# Mutating an antibody Fv against an HTH AsnC-type protein

The starting design is an antibody Fv that sits across a mostly helical surface of its target, an HTH AsnC-type domain-containing protein from Bacilli. All structures and binding effects here are computed, so they are plausible guesses rather than measurements.

Target: MDKTDVIIMNELQKNARCSLKELEAKCFITSPAIAIRINRLEKNGIIKKYQAIVDLPKLDYHVKAFIRLQLDPNLEPDFYQFVSHSAHVLQCDCVTGDYSQLLQVAFSNTGALDSFVNEVSKFGKTSTQIVFSTSVDNRGPKISSENI

Starting design: VH: DVQLQESGPSLVKPSQTLSLTCSVTGDSVKSGDWSWIRKFPGNRLEYMGYVNFEGDTYYNPSLKSRISITRDTSKNQYYLDLNSVTTEDTATYYCANFLGEYWGQGTLVTVSA VL: DIVLTQSPATLSVTPGNSVSLSCRASQSVNIYLHWYQQKSHESPRLLIKYASRRMSGIPSRFRGRGRGTRFRLSINSVETEDFGMYFCQQNLEPPNTFGGGTKLEIK

A model of the two together, with the target as the first chain:
């Protein structure tokens, strides 16, 4: 991966719908050459997927929360099945500390959140934090050619 | 302590809707994931679908939107509706929780003129 | 759909001998492969969940193993009460699917 690939990835992280012509202006190579590089980055797995980021409140998701769970080890596969099939789980990470799982969830109201927390509590002890505001939303890191 | 029991007709005419009820005791329908499974003559099992605790439904595509699973949390019951049945829908129908830990006793439904 | 292929279709065994039943998935199901027993005129009974976790009340002679696409159910020293149908089932990739079954019968 070289300096040109870094420019392409950073521009795609800002706007995945930027044109090959716009990338030409930043990379100083032809559109076909850029297309070949993007295809390579996809095939080698550096670009994993393209995904729209949506405005949750406009879609009736007014409550975002983090749920920490100390997962009972005997229930681990049951828990992963549960979260993988939930439409309201945005992210679930295995973490260190007093809790072993950190869920990010979104619901229309606090009643729906409460019902979900009650179901999660069947897998262990929970602690819930409701999000008041988000100052930096989901984004990738700025990639530097000096770090490669 | 969790018990499931199927109820409904044992005979249904072709083109009609097959409607079954599962009564749940010892647990709340609102707090679990609940399935319908059928066994054809010849010992083939088919997972028809389930409703999760949030009320979202997941159906086997082979049933091509003929299937509807609903629940009534006040009666602690959930339901199967299978539209436009044919003789190929003759089977023993089971209700069960998603993980298959609890099963009803099964009800044979015959689709015949 | 994920196809689960069980083999053999029928397995004849003398009580006291040990057997191994096979379930092969058309694509990886990780550990989300479960084993059921069904005797004549009974509902299915979950024996093993998540490839290897024996359900409460299931005798220790039943042992599941496997991950990915290849799974086995072993029954050490088969007893007369073990005869019947055995099904594998996956619930990782919708729709949930069952294998075609293995009939365990007395030799």
């Amino acid at each position: 991966m070289d300096k040109t690939d870094v420019i392409i990835m950073n521009e795609l992280q800002k706007n995945a719908r930027c044109s090959l012509k716009e990338l030409e202006a930043k990379c100083f190579i032809t559109s076909p050459a850029i297309a070949i590089r993007i295809n390579r980055l996809e095939k080698n797995g550096i670009i994993k997927k393209y995904q729209a980021i949506v405005d949750l409140p406009k879609l009736d998701y007014h409550v975002k929360a983090f749920i920490r769970l100390q997962l009972d080890p005997n229930l681990e596969p049951d828990f992963y099945q549960f979260v993988s099939h939930s439409a309201h789980v945005l992210q679930c990470d295995c973490v260190t500390g007093d809790y072993s799982q950190l869920l990010q969830v979104a619901f229309s109201n606090t009643g729906a959140l409460d019902s979900f927390v009650n179901e999660v509590s069947k897998f262990g002890k929970t602690s819930t934090q409701i999000v008041f505001s988000t100052s930096v939303d989901n984004r990738g890191p700025k990639i530097s050619s000096e770090n490669i | 302590d969790v018990q499931l029991q199927e109820s409904g007709p044992s005979l249904v005419k072709p083109s009609q809707t097959l409607s079954l009820t599962c009564s749940v005791t010892g647990d709340s329908v609102k707090s679990g994931d609940w399935s319908w499974i059928r066994k054809f003559p010849g010992n083939r099992l088919e997972y028809m679908g389930y409703v999760n605790f949030e009320g979202d439904t997941y159906y086997n595509p082979s049933l091509k939107s003929r299937i509807s699973i609903t629940r009534d949390t006040s009666k602690n019951q959930y339901y199967l509706d299978l539209n436009s049945v044919t003789t190929e829908d003759t089977a023993t129908y089971y209700c069960a929780n998603f993980l298959g830990e609890y099963w009803g006793q099964g009800t044979l439904v015959t689709v015949s003129a | 759909d994920i196809v689960l292929t069980q083999s053999p279709a029928t397995l004849s065994v003398t009580p006291g001998n040990s057997v191994s039943l096979s379930c092969r998935a058309s694509q990886s199901v990780n550990i989300y492969l479960h084993w059921y027993q069904q005797k004549s005129h009974e509902s299915p009974r979950l024996l093993i969940k998540y490839a290897s976790r024996r359900m409460s009340g299931i005798p220790s002679r039943f042992r599941g193993r496997g991950r990915g696409t290849r799974f086995r159910l072993s029954i050490n020293s088969v007893e007369t009460e073990d005869f019947g149908m055995y099904f594998c089932q996956q619930n990782l990739e919708p729709p949930n699917t069952f294998g075609g079954g293995t009939k365990l019968e007395i030799k």

Numbering is sequential along each chain. Antibody residues are marked heavy or light, and the rest are the target's.

The light chain gathers around Pro77, Asp78 and Gln81, with light Lys49 forming a salt bridge to Asp78. Heavy Phe53 rests against Phe82, Phe116 and Glu119, while other residues of its loop reach His85 and His88. This design is the first parent sequence.

## Heavy Phe98Val and light Arg53Ile

Heavy Phe98, in CDR-H3, lies against Gln81. Light Arg53, in CDR-L2, touches Pro77 and hydrogen-bonds to the Asn74 backbone.

The mutant ranks worse than the parent sequence and has no reliable pose. Isoleucine cannot supply arginine's hydrogen bond, which may contribute.

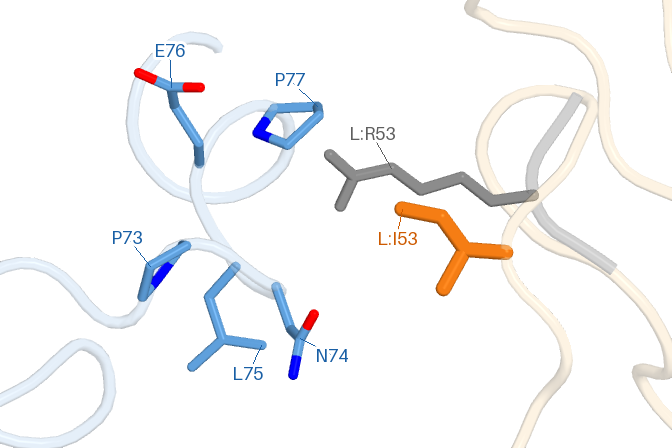
Light Arg53Ile, old side chain gray and new orange, near target Asn74 and Pro77 in blue. Each close-up shows one of several predicted models, with close polar atoms joined by dashes; the description keeps to bonds found in a majority of the models.

## Heavy Tyr50Ile, light Tyr32Asn and light Arg53Phe

Heavy Tyr50 grazes His85, light Tyr32 in CDR-L1 covers Pro77 and Gln81, and light Arg53 reaches Asn74 and Pro77.

Predicted binding is worse, and the Fv cannot be placed confidently. Losing the ring over Pro77 is one possible cause.

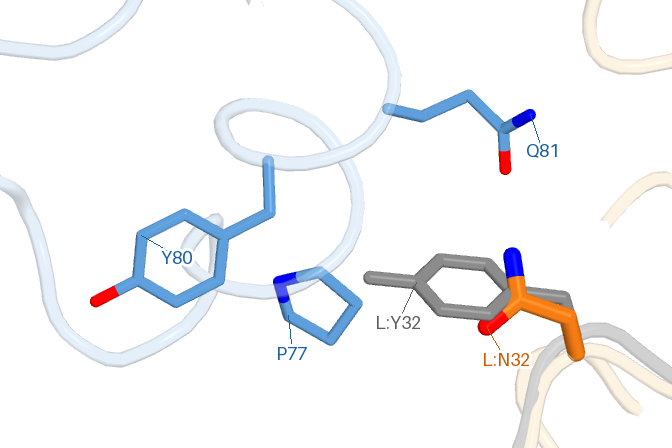
Light Tyr32Asn, overlaid on the parent pose, near target Pro77 and Gln81.

## Heavy Leu99Phe and light Tyr32Pro

Heavy Leu99 has no consistent target contact, whereas light Tyr32 meets Pro77 and Gln81.

The pair is computed to be unfavorable, with no dependable pose. Proline removes the aromatic surface and could also distort CDR-L1.

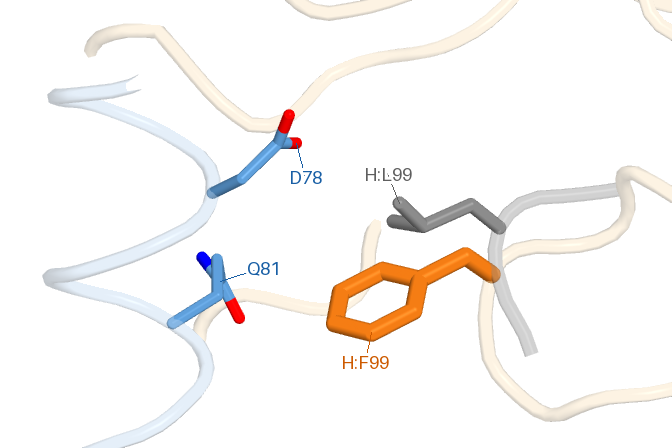
Heavy Leu99Phe near target Asp78 and Gln81.

## Heavy Tyr50Arg, Asn52Trp and Phe98Met

Heavy Tyr50 and heavy Asn52, both in CDR-H2, only brush His85, while heavy Phe98 leans on Gln81.

This mutant ranks worse. Its placement is uncertain, so crowding of His85 by tryptophan and arginine is only a guess.

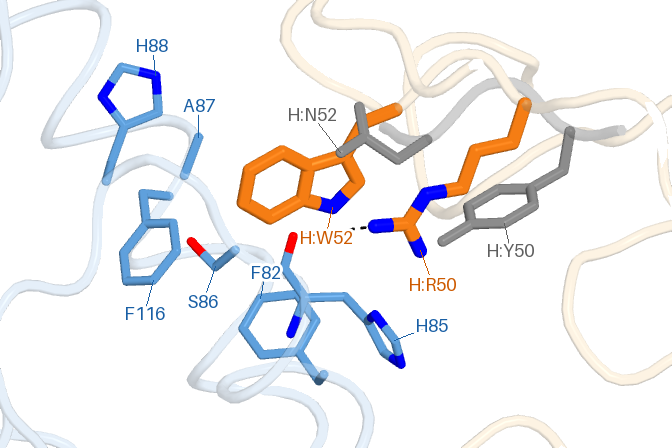
Heavy Asn52Trp and Tyr50Arg near target Phe82, His85 and His88.

## Heavy Ser31Glu and light Asn91Leu

Both original residues make backbone hydrogen bonds, heavy Ser31 in CDR-H1 to Lys122 and light Asn91 in CDR-L3 to Gln81.

The mutant is predicted to bind worse and has no convincing pose. Glutamate might pair with Lys122, but nearby Glu119 could repel it.

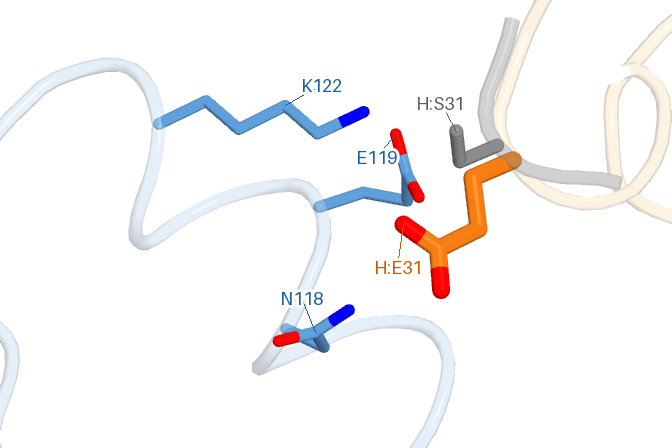
Heavy Ser31Glu, overlaid on the parent pose, near target Glu119 and Lys122.

## Heavy Ser31Ala and light Ile31Met

Heavy Ser31 bonds to Lys122, and light Ile31 sits against Pro77.

These modest mutations rank worse, leaving no trustworthy contacts to explain why. The serine hydroxyl or isoleucine's branched shape may matter.

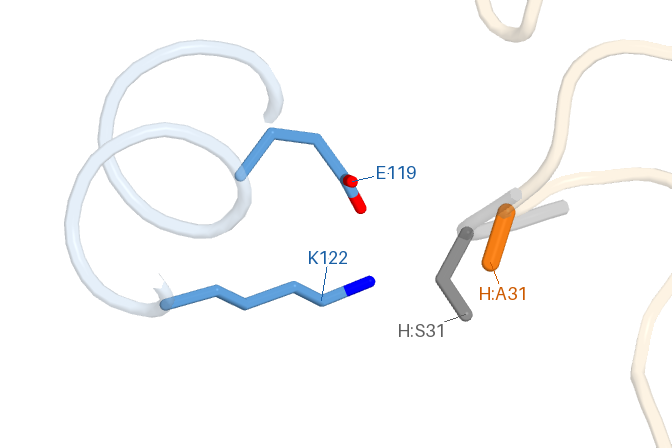
Heavy Ser31Ala near target Glu119 and Lys122.

## Heavy Ser31Tyr, light Tyr32Pro and light Tyr50Ile

Heavy Ser31 contacts Lys122, and both light tyrosines touch Pro77. Light Tyr32 also meets Gln81, while light Tyr50 packs against Asp78 and hydrogen-bonds to it.

The computed effect is unfavorable, and the pose is unresolved. Stripping two rings from around Pro77 probably costs packing.

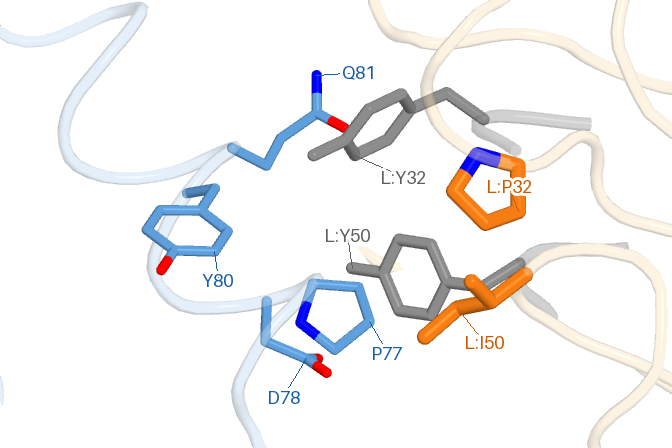
Light Tyr50Ile and Tyr32Pro, overlaid on the parent pose, near target Pro77, Asp78 and Gln81.

## Heavy Phe98Leu and Leu99Arg

Of these CDR-H3 neighbors, only heavy Phe98 has a steady partner, Gln81.

The mutant ranks about the same, and the parent sequence is kept. Heavy Leu98 makes no lasting contact, and heavy Arg99 just reaches Asp78 and Phe123. Either the phenylalanine contact is dispensable, or a positive charge near Asp78 may offset its loss.

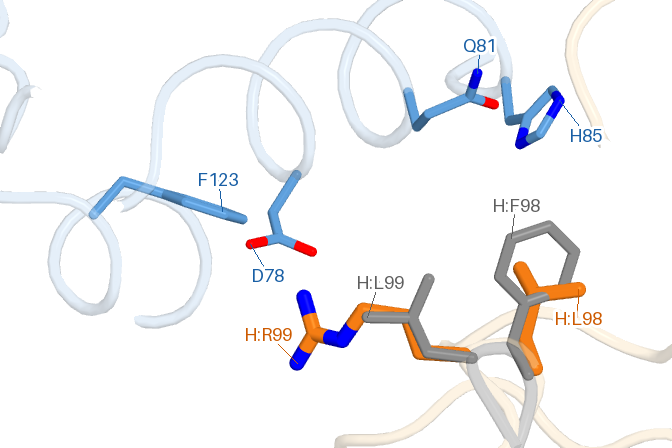
Heavy Phe98Leu and Leu99Arg near target Asp78, Gln81 and Phe123.

## Heavy Ser31Trp and Tyr50Asn

Heavy Ser31 bonds to Lys122, and heavy Tyr50 skims His85.

Binding is predicted to be worse, with no clear placement. Every mutant replacing heavy Ser31 has lost ground, suggesting a preference for its small polar side chain, though each carries other mutations.

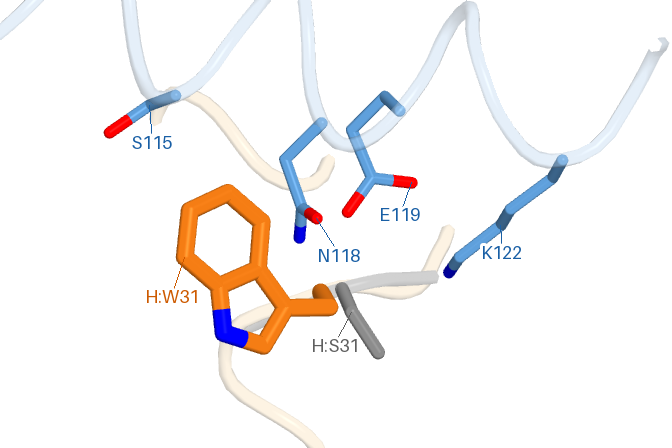
Heavy Ser31Trp, overlaid on the parent pose, near target Ser115, Glu119 and Lys122.

## Heavy Asp56Glu and light Asn91Thr

Heavy Asp56, in CDR-H2, scarcely reaches Ala87. Light Asn91 has its backbone bond to Gln81.

This mutant ranks better and becomes the parent sequence. Heavy Glu56 hydrogen-bonds to His88, presumably because an extra methylene extends its reach. Light Thr91 keeps the backbone bond to Gln81, adds one to His85, and makes a further hydrogen bond to Gln81. Either mutation could account for the gain.

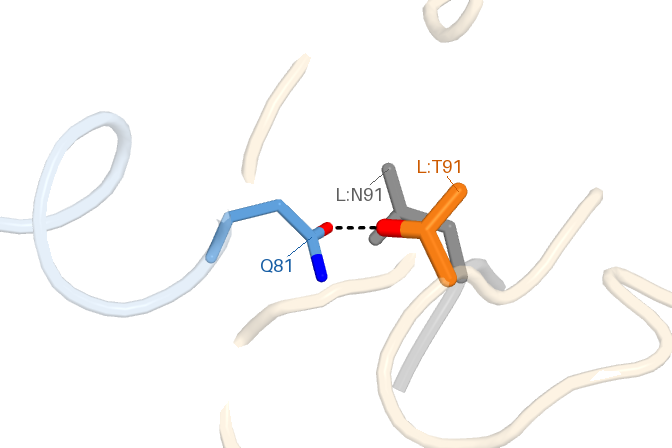
Light Asn91Thr beside target Gln81.

## Heavy Asp33Tyr and light Leu92Lys

Heavy Asp33, in CDR-H1, has no stable contact. Light Leu92 makes a backbone hydrogen bond to His85.

The pair is computed to be favorable and is carried forward. Heavy Tyr33 packs against Phe82, heavy Gly32 gains a backbone bond to Glu119, and heavy Phe53 now also meets Ser115. Light Lys92 only grazes His85, and light Thr91 loses its backbone bond to Gln81. The aromatic packing and added heavy-chain contacts plausibly outweigh those losses.

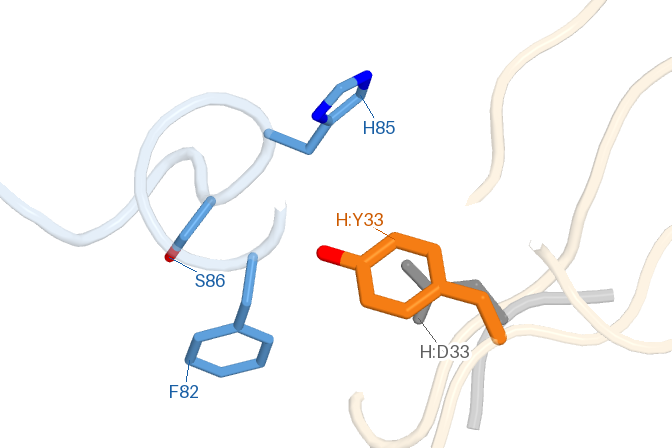
Heavy Asp33Tyr near target Phe82 and His85.

## Heavy Glu56Leu and light Tyr32Glu

Heavy Glu56 hydrogen-bonds to His88, and light Tyr32 covers Pro77 and Gln81.

The mutant ranks far worse than the parent sequence and lacks a credible pose. Leucine cannot keep the His88 bond, and glutamate puts a charge where a ring met Pro77, so both chains may lose their hold.

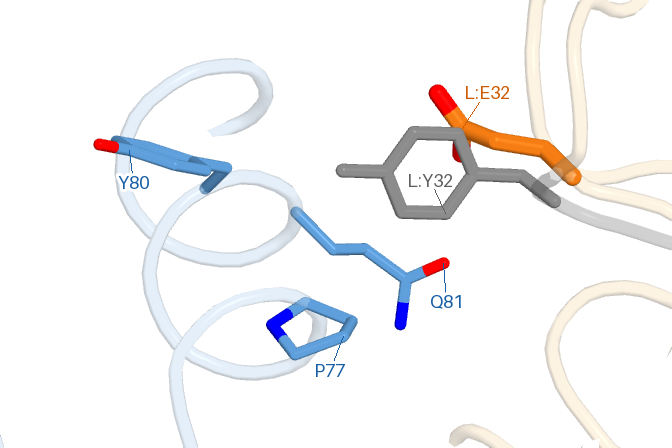
Light Tyr32Glu, overlaid on the parent pose, near target Pro77 and Gln81.

## Heavy Leu99Phe and light Tyr32Val

In the current parent sequence, heavy Leu99 brushes Gln81, and light Tyr32 still spans Pro77 and Gln81.

This combination is predicted to bind worse. Heavy Phe99 packs against Asp78, heavy Tyr33 gains His85, and light Tyr50 adds contacts to Gln81 and the Pro77 backbone. However, light Val32 hardly reaches Gln81, light Ile31 leaves Pro77, heavy Phe98 loses its packing on Gln81, and light Pro94 leaves His85. Valine seems unable to replace the broad tyrosine ring.

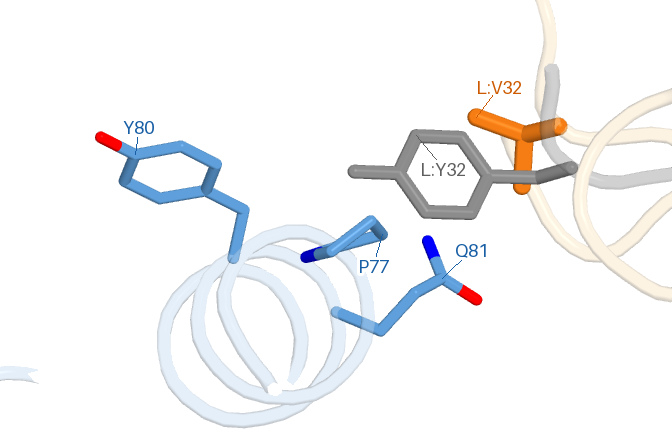
Light Tyr32Val near target Pro77, Tyr80 and Gln81.

## Heavy Lys30Thr, Glu54Leu and Phe98Tyr

Heavy Lys30 has no regular partner. By now heavy Glu54 only skims His88, Phe107 and Phe116, and heavy Phe98 lies against Gln81 and His85.

The mutant ranks better, and all three mutations are kept. Heavy Thr30 grazes Glu119, heavy Leu54 packs against Ala112, and heavy Tyr98 hydrogen-bonds to His85. Light Lys92 gains a backbone bond to His85 as light Pro94 loses its packing there. Leucine probably suits this largely nonpolar patch better than a carboxylate, and tyrosine offers histidine a hydroxyl, but their contributions cannot be separated.

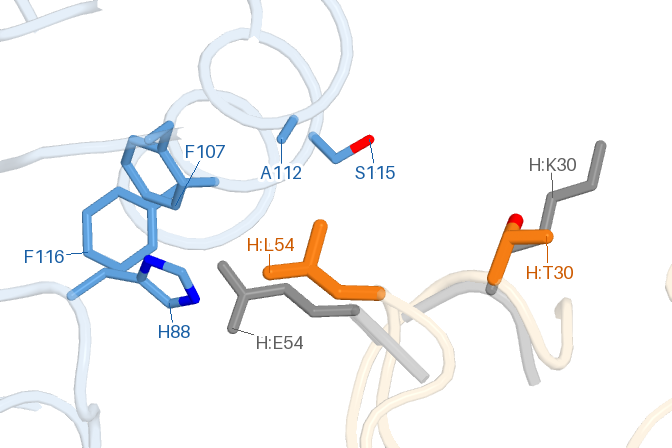
Heavy Glu54Leu and Lys30Thr near target Phe107, Ala112 and Phe116.

## The final design and what the target favors

This last mutant is the best overall and ranks far better than the start, with a moderately confident predicted interface. It carries heavy Lys30Thr, Asp33Tyr, Glu54Leu, Asp56Glu and Phe98Tyr, plus light Asn91Thr and Leu92Lys.

Final design: VH: DVQLQESGPSLVKPSQTLSLTCSVTGDSVTSGYWSWIRKFPGNRLEYMGYVNFLGETYYNPSLKSRISITRDTSKNQYYLDLNSVTTEDTATYYCANYLGEYWGQGTLVTVSA VL: DIVLTQSPATLSVTPGNSVSLSCRASQSVNIYLHWYQQKSHESPRLLIKYASRRMSGIPSRFRGRGRGTRFRLSINSVETEDFGMYFCQQTKEPPNTFGGGTKLEIK

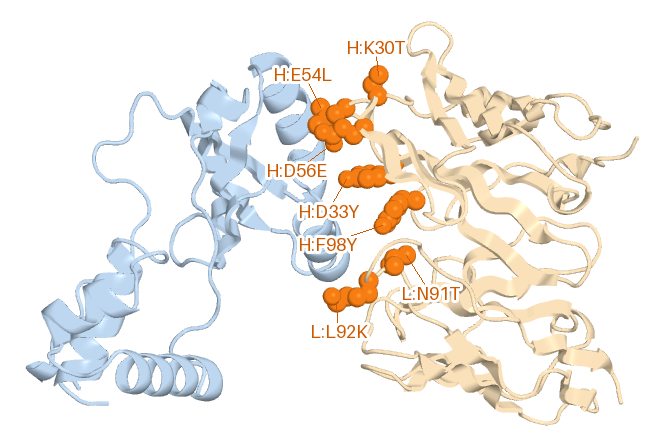
The final complex, with the target pale blue, the Fv pale orange and mutated side chains as orange spheres.

No mutation is tested alone, so the preferences at individual positions are inferred. On the light chain, the predictions favor Ile31, Tyr32 and Tyr50 packing around target Pro77. They also favor positive light Lys49 and light Arg53 beside Asp78, and small, polar light Thr91 at Gln81.

Toward Phe82, Ala112 and Phe116, they favor aromatic heavy Tyr33 and heavy Phe53, with nonpolar heavy Leu54. Hydrogen-bonding partners complete the site: heavy Ser31 for Glu119 and Lys122, heavy Glu56 for His88, and heavy Tyr98 for His85.

The predictions argue against replacing light Tyr32, heavy Ser31 or light Arg53 and, on thinner evidence, against putting aliphatic side chains in place of light Tyr50 or heavy Glu56.